The target is bacterial methylglyoxal synthase.

Target sequence: MNIALVAHDNLKHDIIEWALFNKGTLQKHVIYATGTTGRLLQEKGFGVHCLKSGPLGGDQQIGAMIAEGKLDILFFFVDPMAQQPHEPDITALRRICDTYRIPIATNRQTADFIISSPLFEGYIHELPDWSKYQNRKL

Starting nanobody, numbered sequentially along the chain: DVQLQESGGGLVQAGGSLRLSCAASGSLSSFDNVGWWRQAPGKEREFVARILRDGSTLLADSVKGRFTISIDSAENTLALQMNRLKPEDTAVYYCFAWDRRDYWGQGTQVTVSS

A model of the two together, with the target as the first chain:
């Protein structure tokens, strides 16, 4: 599976701790992470592909991966008290996850349910058919 | 049902080189990712290197610049070239492949003497 790890600034250490705790399971998959989160995980021996930071387009890279069918699961630890410029990007990422039926966890508890699920190991992402929408008259 | 078989392990002096090979009963190009993991005595199995379906590679920081991973599609083999070996590289090395589930080889012992 292709799995992305993203966190708001105040939750970066939390998602790193979560990822290292689940290293045995996560390392079997292709892991992408944004900015500093990706570099910190690499320094701890985690096999991760680093994307750009959120301000430099990391969120857009993830959105493009979802739209191209190249992402299967998104772990995005959201700080509900954050007043960051990319709050609209979080909404946009959630919307495109729903458009392409990408499982998303926005907190550690949801992430724990997803990764411990019996469905996790054998998960096959099936893209929805949007051909009717794509062929609509404007 | 995929079978993976490692070869090329052995004893080598520090600074030396080894080439590990992994033969697969199924096409390696059909997997989402293929790679190498290792386990030292008393430690957890750790990531070493992988190749993705698009041909991009990733190596662990501890082996970067020393190890190279490649696929020979004609021979359907995964290789790990290990250069400038250190005693810390001593471990059992496992071939790994992922497609809906994990597939593991039996492992090959690499021992680096000082």
């Amino acid at each position: 599976m292709n799995i992305a790890l993203v966190a708001h600034d105040n939750l970066k250490h939390d998602i790193i701790e979560w990822a290292l705790f689940n290293k045995g399971t996560l390392q079997k998959h292709v892991i992408y992470a944004t900015g500093t989160t990706g570099r910190l995980l690499q320094e701890k021996g985690f096999g991760v592909h680093c994307l750009k930071s959120g301000p430099l387009g990391g969120d857009q890279q993830i959105g493009a991966m979802i739209a191209e069918g190249k992402l299967d699961i998104l772990f995005f630890f959201v700080d509900p008290m954050a007043q960051q410029p990319h709050e609209p990007d979080i909404t946009a990422l959630r919307r495109i996850c729903d458009t392409y039926r990408i499982p998303i966890a926005t907190n550690r508890q949801t992430a724990d349910f997803i990764i411990s699920s019996p469905l996790f190991e054998g998960y096959i992402h099936e893209l929805p058919d949007w051909s009717k929408y794509q062929n609509r008259k404007l | 049902d995929v079978q993976l078989q490692e070869s090329g392990g052995g004893l080598v002096q520090a600074g030396g080189s080894l080439r590990l090979s992994c033969a697969a009963s199924g096409s390696l190009s059909s997997f989402d990712n293929v790679g190498w993991w290792r386990q030292a005595p008393g430690k957890e199995r750790e990531f070493v290197a992988r190749i993705l379906r698009d041909g991009s590679t990733l190596l662990a920081d501890s082996v970067k610049g020393r190890f190279t991973i490649s696929i020979d599609s004609a021979e359907n083999t995964l290789a790990l070239q290990m250069n400038r070996l250190k005693p810390e590289d001593t471990a059992v090395y496992y071939c790994f492949a992922w497609d809906r589930r994990d597939y593991w080889g039996q492992g090959t012992q690499v021992t680096v003497s000082s």

All structures and binding outcomes here are computational estimates, and none has been measured.

## Step 1: Trp98Phe/Arg101Ser

Both substitutions lie in the binder's CDR3, whose contacts are unknown because the starting design has no reliable bound model. With Trp98Phe/Arg101Ser, predicted binding goes down, and the starting design is retained. The variant cannot be placed reliably either, so no contact explains the loss.

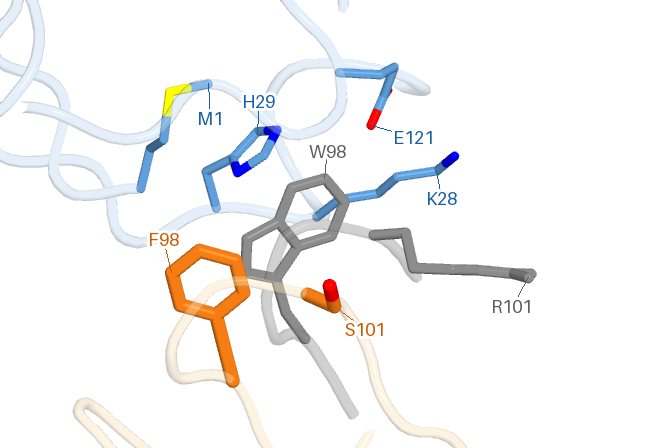
Trp98Phe/Arg101Ser, with old side chains in gray, new ones in orange, and target Met1, Lys28, His29 and Glu121 in blue. In every panel, a dashed line is a polar contact in that particular model; the text follows the consensus of the predictions, so the two can differ.

## Step 2: Leu52Phe/Leu58Ala

Two CDR2 leucines with unknown contacts are replaced, one by an aromatic and one by a small residue. As far as binding the target goes, the pair is predicted to be detrimental, and it is dropped. The binding mode remains uncertain, as does the cause.

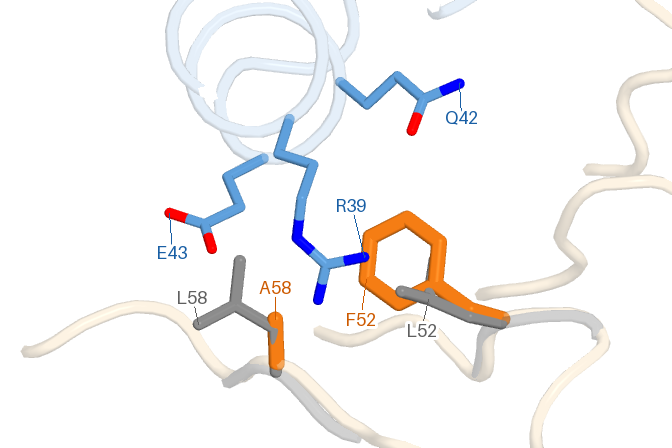
Leu52Phe/Leu58Ala near target Arg39, Gln42 and Glu43, with the old binder superimposed on the new pose.

## Step 3: Asn33Leu/Ser56Arg

This step makes CDR1 position 33 hydrophobic and CDR2 position 56 positively charged; neither has known contacts. The binder's modelled hold on the target loosens, and the starting design stays. Again, no dependable structure shows why.

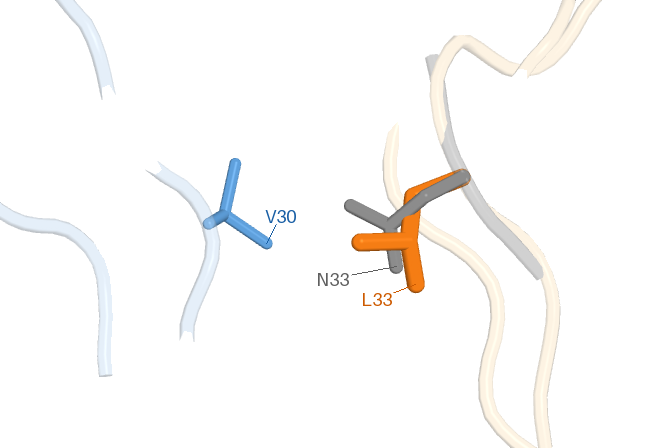
Asn33Leu near target Val30, with the old binder superimposed on the new pose.

## Step 4: Leu58Ile

Leu58 in CDR2, still without assigned contacts, becomes its β-branched isomer. For this variant, predicted affinity rises, making it the best design so far. The binder now adopts a defined position, with Ile58 against target Gly47, Val48 and His49. Branching nearer the backbone may fit this stretch of loop and strand better.

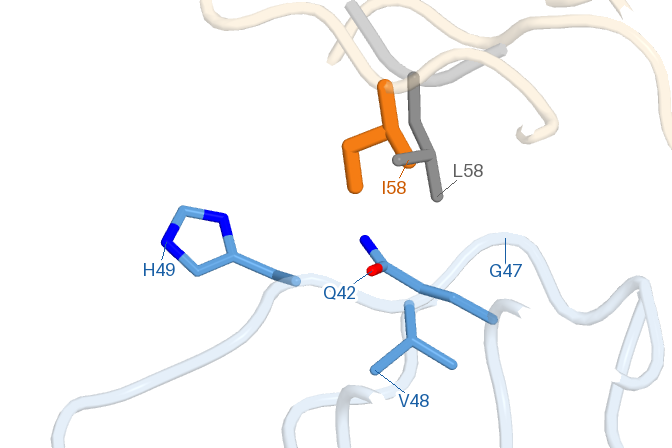
Leu58Ile with target Gln42, Gly47, Val48 and His49.

## Step 5: Arg50Phe/Leu52Gln

In CDR2, Arg50 hydrogen-bonds to the backbone of target Gln27, and Leu52 rests against target Val30. With Arg50Phe/Leu52Gln, computed affinity falls sharply, and both substitutions are discarded. The variant has no well-defined placement, plausibly because a hydrogen bond and a hydrophobic contact are disrupted together.

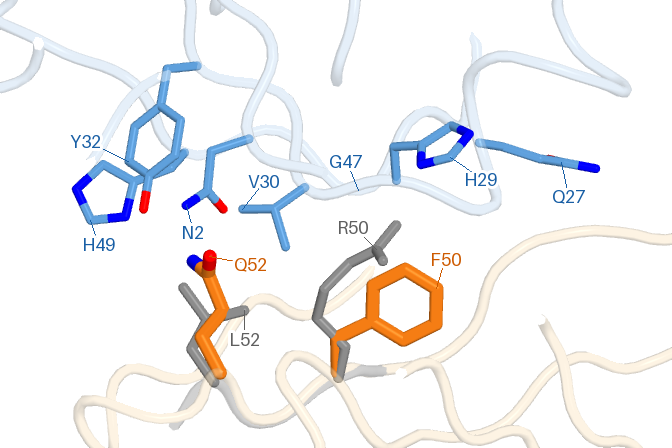
Arg50Phe/Leu52Gln overlaid on the earlier pose, near target Gln27, His29, Val30 and Tyr32.

## Step 6: Arg50Phe

Arg50Phe alone replaces the side chain that bonds to target Gln27. Predicted binding goes down steeply, so Arg50 stays. The complex is no longer modelled reliably. A phenyl ring cannot donate the hydrogen bond, and in this background nothing appears to compensate.

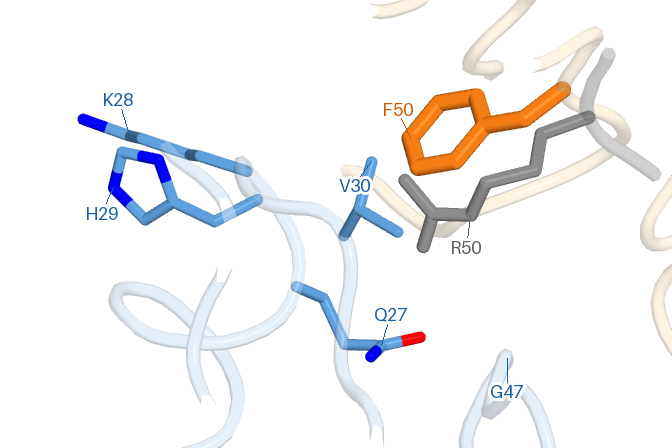
Arg50Phe with target Gln27, Lys28, His29, Val30 and Gly47.

## Step 7: Leu52Gln

Leu52Gln alone puts a polar amide where leucine meets target Val30. For binding, the substitution is predicted to be detrimental, and it is not kept. The binder's position becomes uncertain, consistent with Val30 preferring a nonpolar partner.

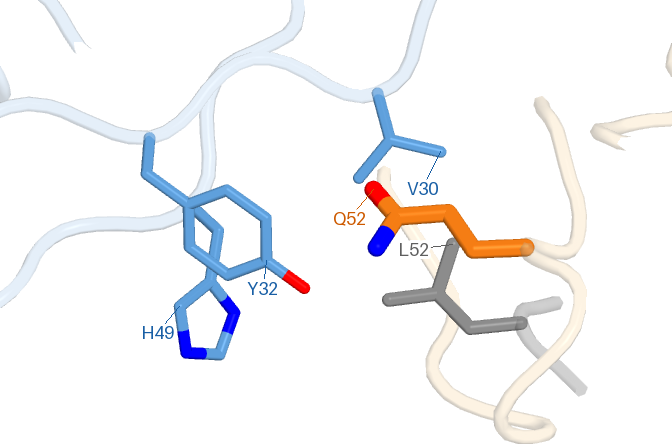
Leu52Gln with target Val30, Tyr32 and His49.

## Step 8: Asn33His/Arg50Phe

Asn33 in CDR1 lies against target Val30, while Arg50 bonds to target Gln27. With Asn33His/Arg50Phe, the binder's predicted hold tightens greatly, and this becomes the best design so far.

His33 keeps the Val30 contact and hydrogen-bonds to the backbone of target Lys28, whereas Phe50 only grazes target residues 27–30. Elsewhere, binder Asp32 gains a hydrogen bond to the backbone of target Met1, and framework Trp37 and Phe47 settle against target Lys28 and Phe46, respectively. Comparison with step 6 shows that His33 makes Phe50 acceptable, perhaps by supplying a replacement backbone anchor. Its effect without Phe50 is untested.

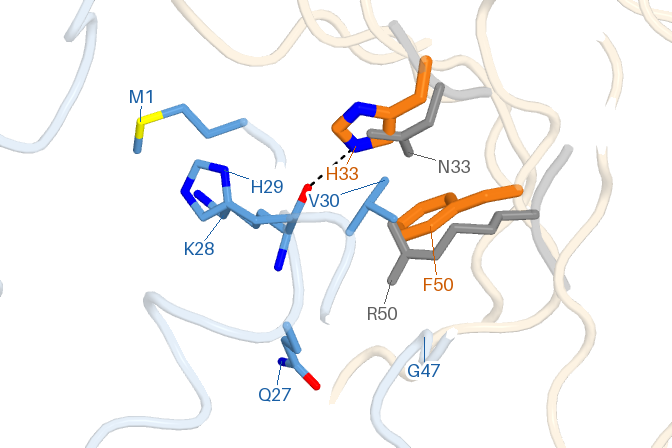
Asn33His/Arg50Phe with target Met1, Gln27, Lys28, His29 and Val30.

## Step 9: Phe50Met/Leu52Phe

Phe50, in light contact with target residues 27–30, becomes flexible methionine, and Leu52, against target Val30, becomes aromatic. Relative to the best design so far, computed affinity falls markedly, and the pair is dropped. No trustworthy pose emerges. A ring at position 52 may crowd the interface, but the two effects cannot be separated.

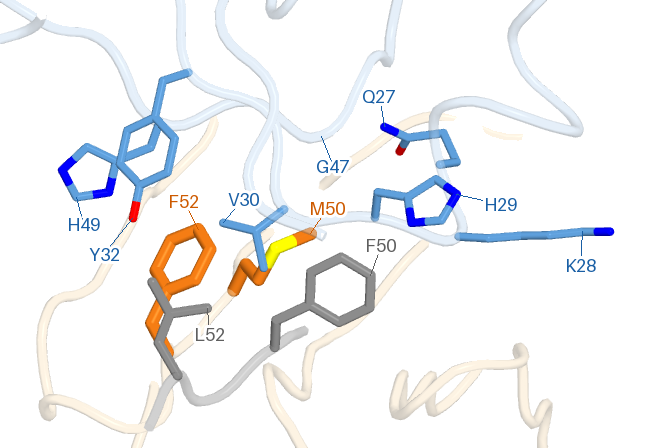
Phe50Met/Leu52Phe with target Gln27, Lys28, His29, Val30 and Tyr32.

## Step 10: Phe96Gly

Phe96 in CDR3 lies against target Lys28, and glycine removes its side chain entirely. With Phe96Gly, predicted affinity falls steeply, so Phe96 is retained. The binder loses its defined placement. The ring probably supports the lysine's aliphatic stem, and glycine may also make the base of the loop more mobile.

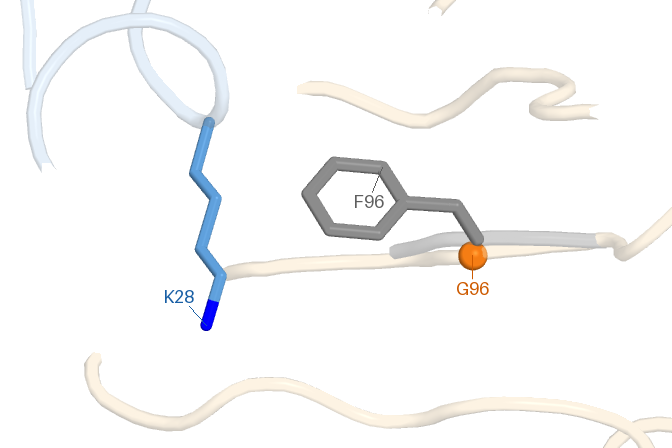
Phe96Gly overlaid on the earlier pose, beside target Lys28.

## Step 11: Asp32His/Val34Thr

In CDR1, Asp32 hydrogen-bonds to the backbone of target Met1 but sits near the like charge of target Asp72; Val34 makes no consistent target contact. With Asp32His/Val34Thr, predicted binding goes up, and both substitutions are carried forward.

His32 rests on target Met1 and hydrogen-bonds to target Asn2, while Thr34 still lacks a steady contact. Binder Phe50 now packs against target Lys28, and binder Trp98 trades its Lys28 contact for Met1. Relief of charge repulsion is a plausible reason, although neither substitution is tested alone.

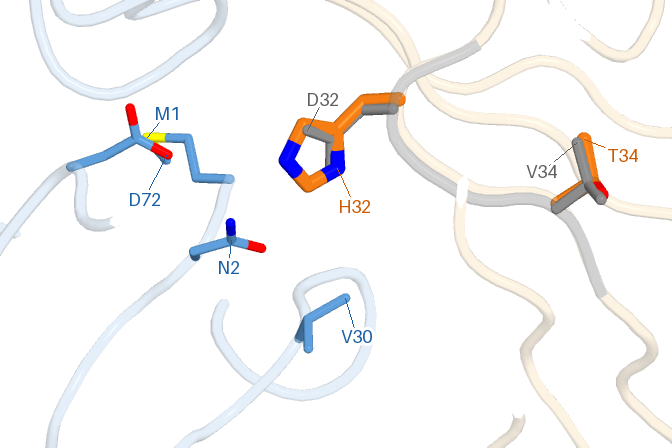
Asp32His/Val34Thr with target Met1, Asn2, Val30 and Asp72.

## Step 12: Phe50Trp/Ile58Tyr

Two CDR2 residues grow: Phe50, which touches target Lys28, and Ile58, which touches target Gly47 and Val48. As far as binding goes, the pair is predicted to be strongly detrimental, and it is discarded.

Trp50 still meets Lys28. Tyr58 covers target residues 47–49 and hydrogen-bonds to target Gln42 and the Val48 backbone. However, framework Trp37, Phe47 and Asp61 lose their respective contacts with target Lys28, Phe46 and Gln42. The larger rings may push the framework away, at a cost exceeding the local gains.

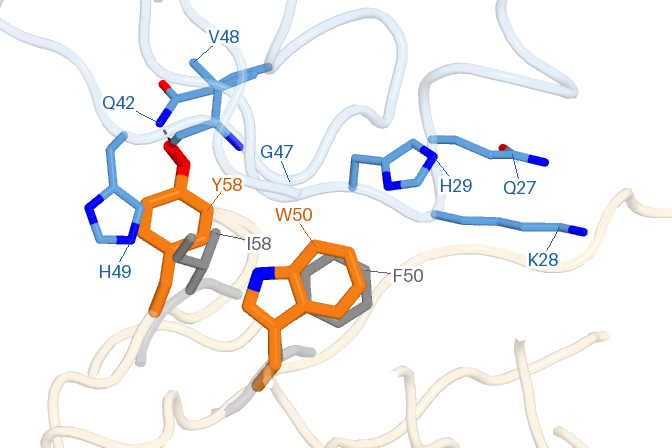
Phe50Trp/Ile58Tyr with target Lys28, Gln42, Gly47, Val48 and His49.

## Step 13: Leu52Tyr

Leu52, which packs against target Val30, is exchanged for a phenolic side chain. With Leu52Tyr, the binder's modelled hold loosens considerably, and leucine stays. The variant cannot be positioned with confidence. Together with the glutamine and phenylalanine variants, this suggests that the site suits a moderately sized aliphatic group.

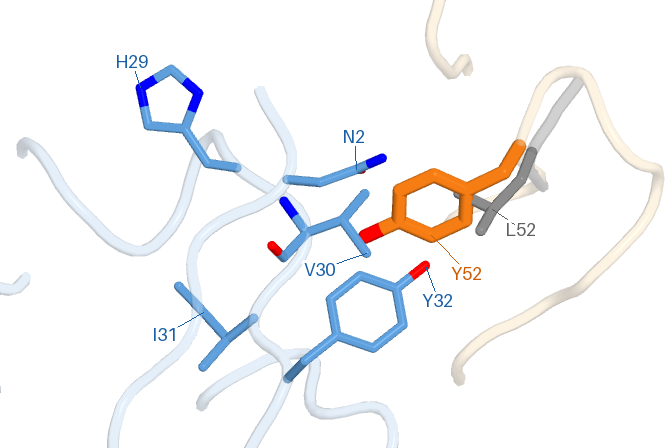
Leu52Tyr overlaid on the earlier pose, near target Asn2, His29, Val30, Ile31 and Tyr32.

## Step 14: His32Phe/Phe96Arg

Binder His32 contacts target Met1 and Asn2, and Phe96 contacts target Lys28. For the His32Phe/Phe96Arg variant, expected affinity falls far below that of the best design so far, and neither substitution is kept. No reliable arrangement is found. Phenylalanine cannot form the hydrogen bond to Asn2, and arginine would bring positive charge near Lys28; either could be responsible.

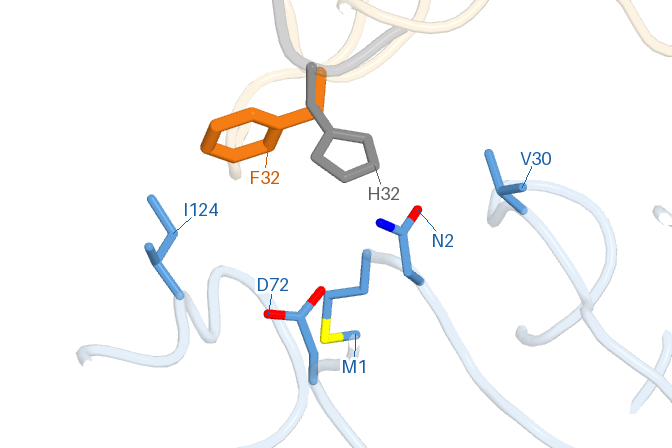
His32Phe overlaid on the earlier pose, near target Met1, Asn2, Val30, Asp72 and Ile124.

## Step 15: Phe96Leu

The ring that meets target Lys28 is replaced by a smaller aliphatic side chain. With Phe96Leu, computed affinity falls, and Phe96 is retained. Leu96 only brushes Lys28. Binder Phe50 gains packing with target His29 and Val30, but binder Asp102 approaches the like charge of target Glu121. Leucine probably preserves part of the ring's role, which would fit a milder loss than with glycine.

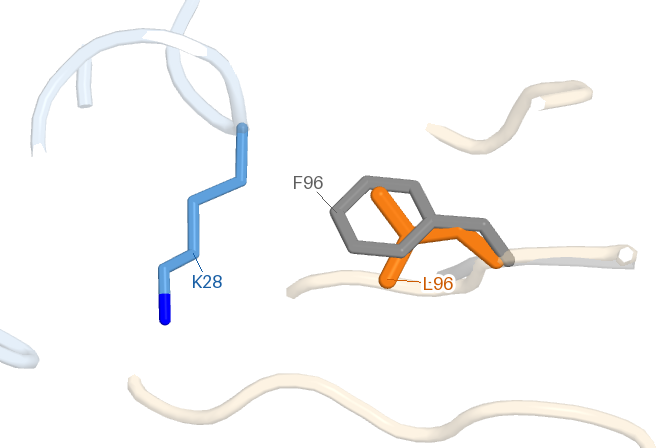
Phe96Leu with target Lys28.

## Final design

The best design overall comes from step 11 and carries Asp32His/Asn33His/Val34Thr/Arg50Phe/Leu58Ile. It is predicted to bind far better than the starting nanobody, and its interface is modelled with confidence.

Final sequence: DVQLQESGGGLVQAGGSLRLSCAASGSLSSFHHTGWWRQAPGKEREFVAFILRDGSTILADSVKGRFTISIDSAENTLALQMNRLKPEDTAVYYCFAWDRRDYWGQGTQVTVSS

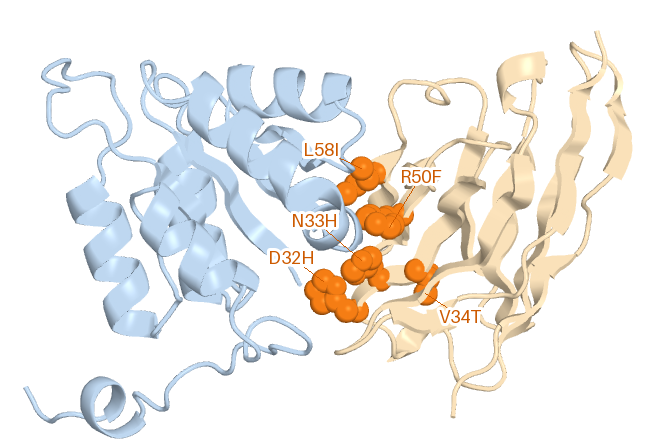
The final complex, with the target in pale blue, the binder in pale orange and side chains that differ from the start as orange spheres.

## What the predictions favor

The predictions favor a binder that surrounds target Lys28. Aromatic Trp37, Phe50 and Phe96 pack against it, Asp102 forms a salt bridge with it, and His33 hydrogen-bonds to its backbone. Phe50 is favored only in designs that also carry His33.

Around this center, medium-sized aliphatic residues are preferred: Leu52 against target Val30, and Ile58 against target Gly47 and Val48. Position 32 appears to suit a nonacidic hydrogen-bonding residue such as histidine, facing target Met1 and Asn2. Further contacts, not tested individually, join binder Phe47 to target Phe46 and Gly47, Asp61 to target Gln42, Trp98 to target Met1 and His29, and Arg100 to target Gly122 and Ile124.

The predictions disfavor shrinking Phe96, placing polar or aromatic residues at position 52, and removing Arg50 without a compensating anchor. They also disfavor enlarging positions 50 and 58 together, which gains hydrogen bonds but sacrifices framework packing.